Biochemist: What surface does this nanobody cover on its target, a DUF2262 domain-containing protein from Capnocytophaga? Both chains are numbered sequentially, without antibody numbering.

Target: MKTITSNDLKNNQATILFNENPLTLVLEPDGEPLENTLKLTNSLIPRLNEMDGKAKKYLAKECLDTYNNKIRGEDKARLDLHSFENQLVLDEISFVGDDFMLFFYKGILEDFTWMASSSDGENFDEFDILT

Starting binder: QVQLQESGGGLVQPGGSLRLSCSASGSGFKLRIMGWYRQALGKQRELVANIDSAGSTNYIDSVKGRFTISRDNAKNMVYLQMNSLKPEDTAVYFCNAGLGYGRYSDEDSNYWGQGTQVTVSS

The two are predicted to dock like this:
């Protein structure tokens, strides 16, 4: 996978293909030098398949019951963990400073964005459901 | 998961002061735009003040000079110091944790506290 350099960025963003879909990488230095945020970004890129899988499993674990019981309403089928995971499509990763990553997913419901974040680069420990 | 818990509301005379506190859980607190909103009886919820991850603040005009929002990222706390309180400040005050980063930062987060009542009456 290609290393991202400062020359690849436009407004601190780059777009790559991931699983044949566009994926936007957003770098937000947050008081750090940009090269530290680039280092964080480039550390993730070789592990993208692994981290995508972890994020999807985390979101399914945290959000499935809320989706089935509160969000979907009567006009959408219930999902299980596997089918919830498989409907998520990674749309953006935001890299903040030198240690935070926010993964944003589309899918399942048209107007919803599913977010999982990691503070240690290995595990996801927070989520949000954005509308 | 972010959980928000407000405290510090109560009954106070005009000209008095109150300090509201909001305790937040989660490691991502520093990533959030934290805000205080209020809802008076029969009215829509309105922004009062917010504070971003860098500490930059914004206030509605009616509270400027009287209210001060602050945050303590080490303790996951947000505060609203309310001075020179007026009867029109009477409302339920809500803490909110918005998202401060990424292209989706303008979308509504569902992280709200339960609210704390502030009543200003003689």
């Amino acid at each position: 996978m290609k290393t991202i350099t400062s020359n690849d960025l436009k407004n601190n963003q780059a777009t790559i293909l991931f699983n044949e879909n566009p994926l936007t990488l957003v770098l937000e230095p947050d008081g750090e030098p940009l090269e530290n945020t680039l280092k964080l970004t480039n550390s993730l890129i070789p592990r993208l398949n692994e981290m995508d899988g972890k994020a999807k499993k985390y979101l399914a674990k945290e959000c499935l019951d809320t989706y089935n019981n509160k969000i979907r309403g009567e006009d959408k089928a219930r999902l299980d963990l596997h089918s919830f995971e498989n409907q998520l499509v990674l749309d953006e990763i935001s890299f903040v400073g030198d240690d935070f990553m926010l993964f944003f997913y589309k899918g399942i419901l048209e107007d919803f964005t599913w977010m999982a974040s990691s503070s240690d680069g290995e595990n996801f420990d927070e989520f949000d459901i954005l509308t | 998961q972010v959980q928000l818990q407000e405290s510090g509301g109560g009954l106070v005379q005009p000209g008095g002061s109150l300090r509201l506190s909001c305790s937040a859980s989660g490691s991502g607190f520093k990533l959030r735009i934290m805000g205080w909103y209020r809802q008076a009886l029969g009215k829509q919820r309105e922004l009062v003040a917010n504070i971003d991850s860098a500490g930059s603040t914004n206030y509605i005009d009616s509270v400027k000079g009287r209210f001060t929002i602050s945050r303590d990222n080490a303790k996951n706390m947000v505060y609203l110091q309310m001075n020179s309180l007026k009867p029109e400040d009477t409302a339920v005050y809500f803490c909110n944790a918005g998202l401060g980063y990424g292209r989706y930062s303008d979308e509504d987060s569902n992280y709200w506290g339960q609210g704390t009542q502030v009543t200003v009456s003689s």

Structural biologist: Mostly beta strands, where target Val96, Phe100 and Phe104 lie among acidic residues. The binder mainly uses its CDR1 and CDR3 loops. All structures and binding effects here are predicted, not measured.

Biochemist: Binder Ser105, in CDR3, has no steady target contact. Should I expect Ser105Lys to boost binding?

Structural biologist: Yes, a large boost is predicted, and we keep it. Lysine finds no steady partner either, though binder Lys30 gains a salt bridge to target Asp99. Added positive charge may suit this acidic surface.

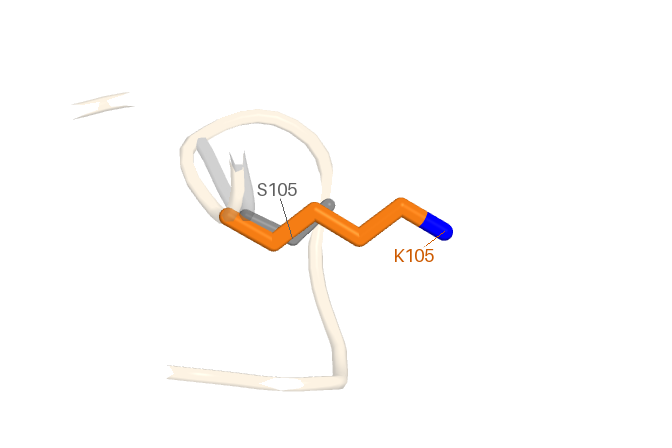
Ser105Lys, with no target residue close enough to draw; close-ups show old side chains gray, new ones orange and target residues blue. In every panel, a dashed line is a polar contact in that particular model; the description keeps to bonds found in a majority of the models.

Biochemist: Binder Leu31 packs against target Val96, Phe100 and Leu102, Tyr101 against target Glu28, Asp30 and Val96, and Tyr111 against target Phe127 and Asp128. True or false: Leu31Arg, Tyr101Asn and Tyr111Thr together weaken binding.

Structural biologist: True, predicted binding falls sharply. Arg31 pairs with four target acids, but binder Lys30 and Arg32 lose salt bridges. Asn101 and Thr111 make hydrogen bonds, perhaps poor compensation for lost aromatic packing.

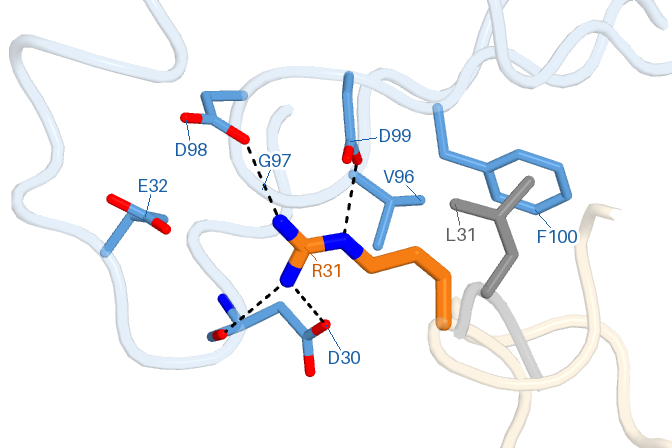
Leu31Arg with target Asp30, Glu32, Asp98 and Asp99.

Biochemist: Binder Arg32 pairs with target Glu126 and Asp128, Gly102's backbone bonds to target Glu28, and Tyr104 contacts target Asp91 and Phe104. Which way do Arg32His, Gly102Lys and Tyr104Phe push binding?

Structural biologist: Steeply downward in the prediction, with no reliable placement. Lost salt bridges, crowding or the missing tyrosine hydroxyl could each contribute.

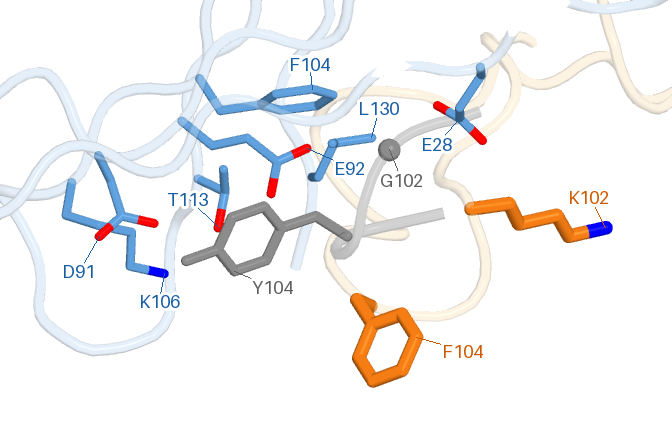
Tyr104Phe and Gly102Lys overlaid near target Glu28, Asp91 and Phe104.

Biochemist: Binder Ser27, in CDR1, hydrogen-bonds to target Asp125 and Glu126. Would Ser27Lys tighten or loosen the grip?

Structural biologist: Loosen it greatly, as modelled. The binder sits differently, with Lys27 against target Asp99, so the original fit seems disrupted.

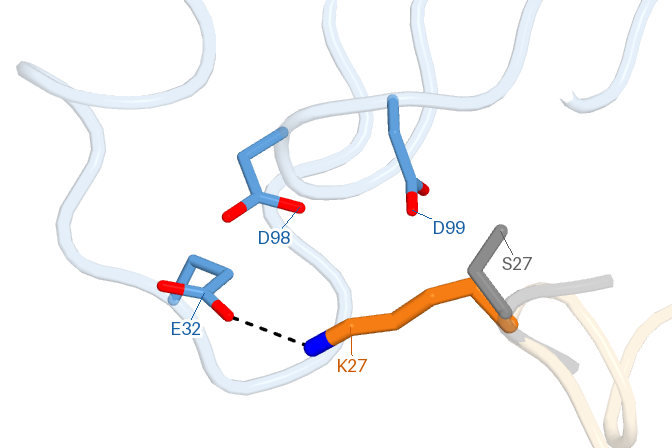
Ser27Lys with target Glu32, Asp98 and Asp99.

Biochemist: Binder Gly28's backbone bonds to target Glu126, Lys30 pairs with target Asp30 and Asp99, and Arg32 keeps its acidic partners. Should Gly28Arg, Lys30Asp and Arg32Ser boost binding?

Structural biologist: No, expect a large decline, with no dependable structure. Removing two positive side chains and adding an acid plausibly clashes with the target's charge.

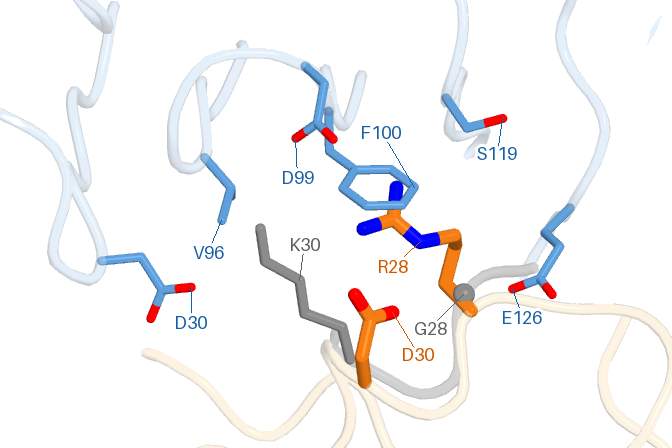
Gly28Arg and Lys30Asp overlaid near target Asp30, Asp99 and Glu126.

Biochemist: Binder Gly102 reaches target Glu28 through its backbone. True or false: Gly102Ala binds less well than the best design so far.

Structural biologist: True, far less well in the prediction, which cannot place it confidently. This CDR3 position may need glycine's small size or backbone freedom.

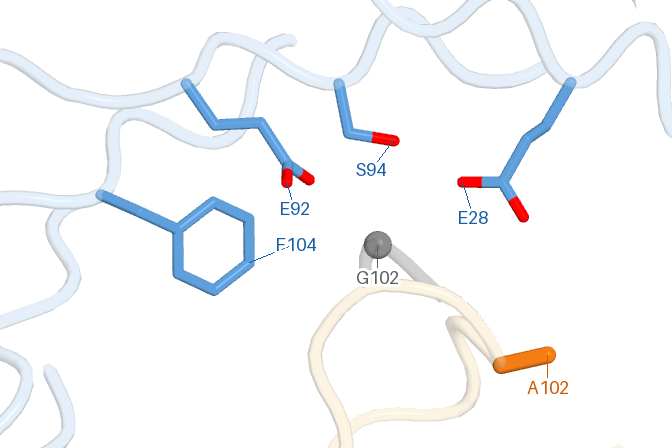
Gly102Ala overlaid near target Glu28, Glu92 and Ser94.

Biochemist: Binder Asn110, in CDR3, makes a backbone hydrogen bond to target Asp128. In which direction does Asn110Ile push binding?

Structural biologist: Far downward, as computed, and the mutant's position is uncertain. A branched side chain might distort the loop here.

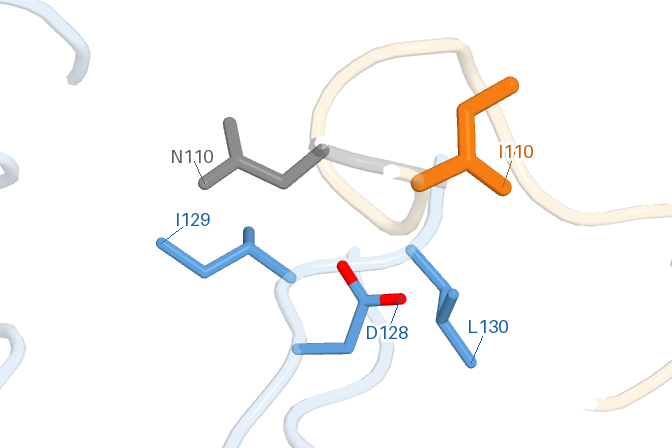
Asn110Ile overlaid near target Asp128, Ile129 and Leu130.

Biochemist: Binder Gly28 offers only its backbone bond to target Glu126. Would Gly28Ile tighten or loosen the grip?

Structural biologist: Tighten it, by prediction, so it carries forward. Isoleucine keeps that bond and packs against target Phe100, Ser117 and Glu126. The extra burial apparently outweighs binder Lys30 losing both salt bridges.

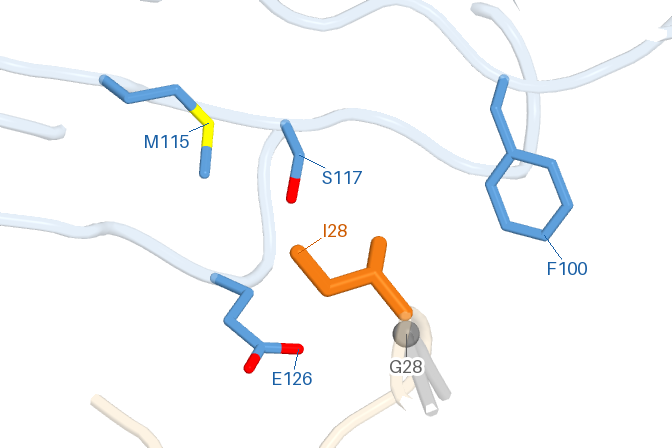
Gly28Ile with target Phe100, Ser117 and Glu126.

Biochemist: Binder Ile28 and Lys30 now rest on target Phe100, while Lys105 has no steady partner. Should I expect a boost from Ile28Gly, Lys30Arg and Lys105Gly?

Structural biologist: No, expect a steep decline, without a trustworthy pose. This mutant removes both helpful substitutions, probably explaining the drop; Arg30's own effect is unknown.

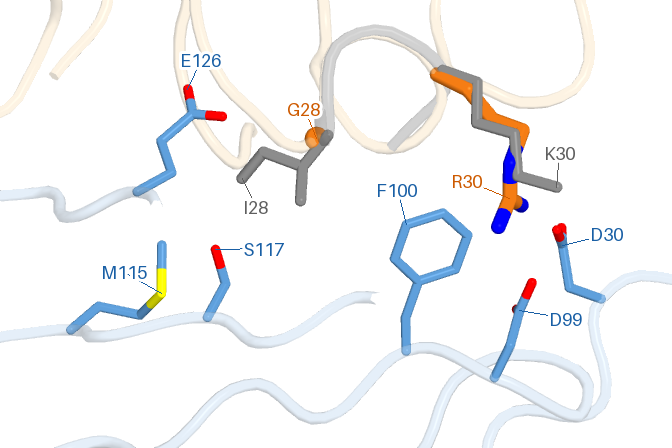
Ile28Gly and Lys30Arg overlaid near target Asp99, Phe100 and Glu126.

Biochemist: Binder Ser27 bonds to target Asp125 and Glu126, Asp108's backbone to target Thr131, and Tyr111 to target Phe127, Asp128 and Ile129. True or false: Ser27Lys, Asp108Thr and Tyr111Ser together weaken binding.

Structural biologist: False; predicted binding improves, and all three stay. Lys27 now pairs with target Asp125 and packs on Phe100, so its effect seems to depend on the surrounding binder residues. Thr108 keeps the backbone bond. Ser111 has no steady contact, but binder Gln1 gains bonds to target Phe127 and Asp128.

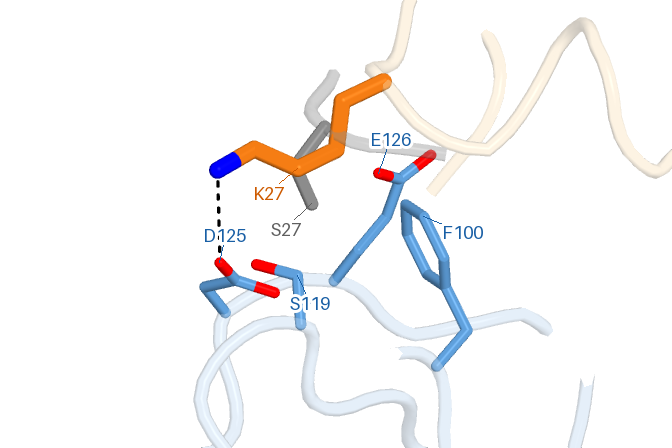
Ser27Lys with target Phe100, Asp125 and Glu126.

Biochemist: Take binder Lys27, touching target Phe100, Asp125 and Glu126. Which way does Lys27Ser alone push binding?

Structural biologist: Downward, in the prediction. Serine retains only the backbone bond to target Glu126, suggesting lysine contributes more in this background.

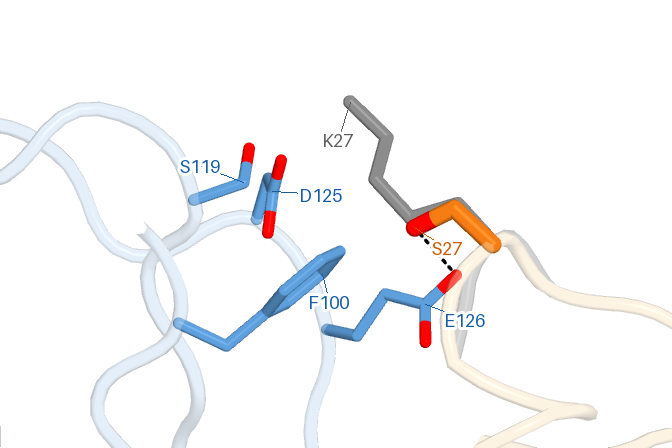
Lys27Ser with target Phe100, Asp125 and Glu126.

Biochemist: Binder Lys27 pairs with target Asp125, Arg32 with target Asp128, and Thr108 bonds to target Thr131. Would Lys27Ser, Arg32Met and Thr108Gly tighten or loosen the grip?

Structural biologist: Loosen it considerably, as modelled. Ser27 hydrogen-bonds to target Asp125, but Met32 has no steady partner, Gly108 merely grazes the target, and binder Ile28 leaves target Phe100. Several anchors seem to fail together.

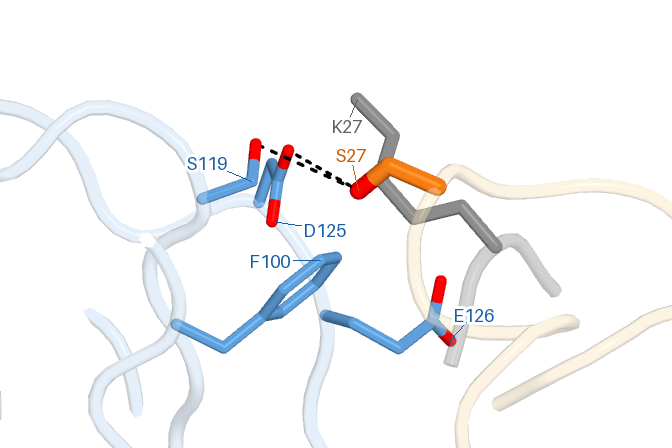
Lys27Ser with target Phe100, Ser119 and Asp125.

Biochemist: Binder Thr108 holds target Thr131 backbone to backbone. Should I expect Thr108Leu to boost binding?

Structural biologist: No, expect little change, so threonine stays. Leucine preserves the bond, which probably matters more than the side chain.

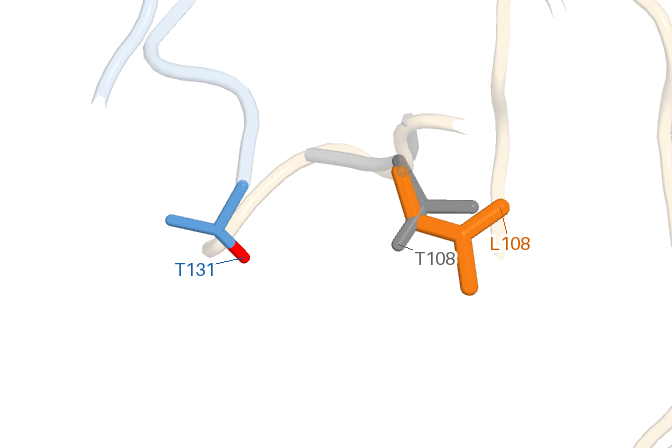
Thr108Leu with target Thr131.

Biochemist: Back to binder Lys27, against target Phe100 and Asp125. True or false: Lys27Val weakens binding.

Structural biologist: False; it is predicted to bind about as well, though we retain lysine. Valine only brushes target Glu126, while binder Arg32 gains a salt bridge there, possibly compensating. Lysine's charge therefore looks dispensable.

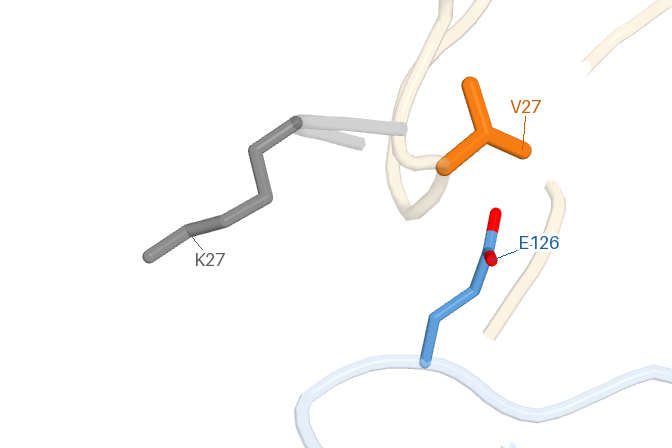
Lys27Val with target Glu126.

Biochemist: Binder Asp106, in CDR3, lacks a steady target contact. In which direction does Asp106Gly push binding?

Structural biologist: Nowhere much, as computed, so aspartate remains. Glycine has no steady contact either, despite shifts in nearby contacts. Removing an acid apparently isn't enough by itself.

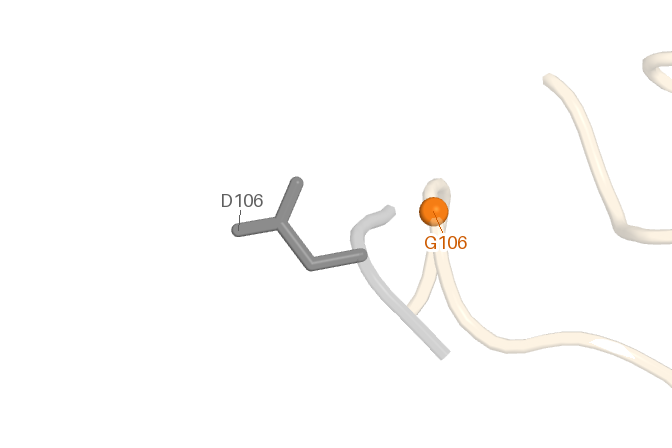
Asp106Gly, with no target residue close enough to draw.

Biochemist: Binder Arg32 pairs with target Asp128, while Thr108 and Asn110 make backbone bonds to target Thr131 and Ile129. Would Arg32Pro, Thr108Gly and Asn110Gln tighten or loosen the grip?

Structural biologist: Loosen it greatly, by prediction, leaving no convincing arrangement. Proline cannot form the salt bridge, and the other substitutions may unsettle the backbone pairing.

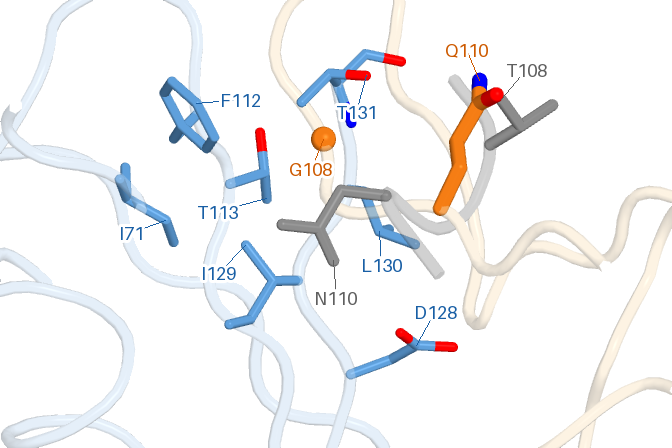
Thr108Gly and Asn110Gln overlaid near target Asp128, Ile129 and Thr131.

Biochemist: Binder Arg103, in CDR3, forms salt bridges with target Asp91 and Glu92. Should Arg103Gln boost binding?

Structural biologist: No, expect roughly no change, and arginine stays. Glutamine hydrogen-bonds to both acids, suggesting a neutral donor suffices.

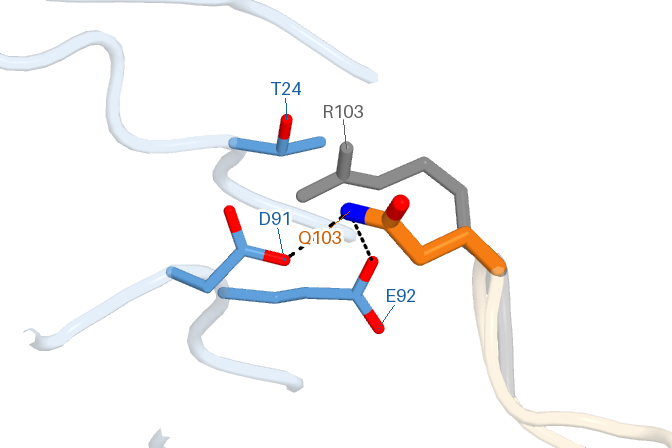
Arg103Gln with target Thr24, Asp91 and Glu92.

Biochemist: Which design is best overall?

Structural biologist: The mutant carrying Ser27Lys, Gly28Ile, Ser105Lys, Asp108Thr and Tyr111Ser, predicted to bind far better than the start.

Its sequence: QVQLQESGGGLVQPGGSLRLSCSASGKIFKLRIMGWYRQALGKQRELVANIDSAGSTNYIDSVKGRFTISRDNAKNMVYLQMNSLKPEDTAVYFCNAGLGYGRYKDETSNSWGQGTQVTVSS

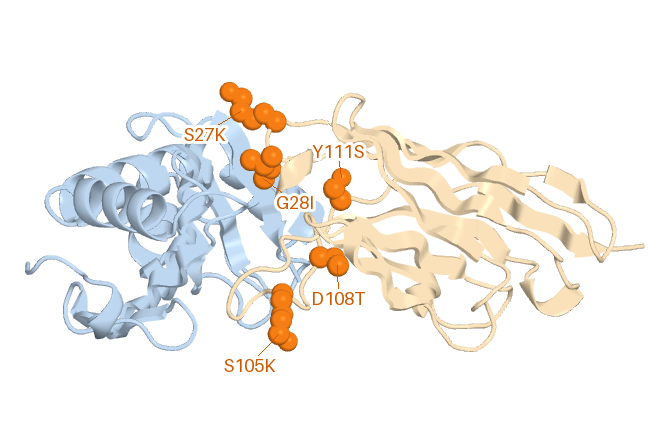
The final complex, target pale blue and binder pale orange, with changed side chains as orange spheres.

Biochemist: What does this target want from a binder?

Structural biologist: The predictions favor hydrophobic packing flanked by polar bonds. Binder Ile28 and Leu31 cover target Phe100, Tyr101 covers target Val96, and Leu99 and Tyr104 meet target Phe104. Binder position 103 accepts arginine or glutamine beside target Asp91 and Glu92, and positions 108 and 110 pair with the target's terminal backbone.

They also favor Lys105, and lysine or valine at binder position 27 in the final background. Keep Arg32 facing target Asp128, although its replacements all failed alongside other substitutions. Avoid enlarging binder Gly102, putting isoleucine at 110, or assuming that more salt bridges mean tighter predicted binding.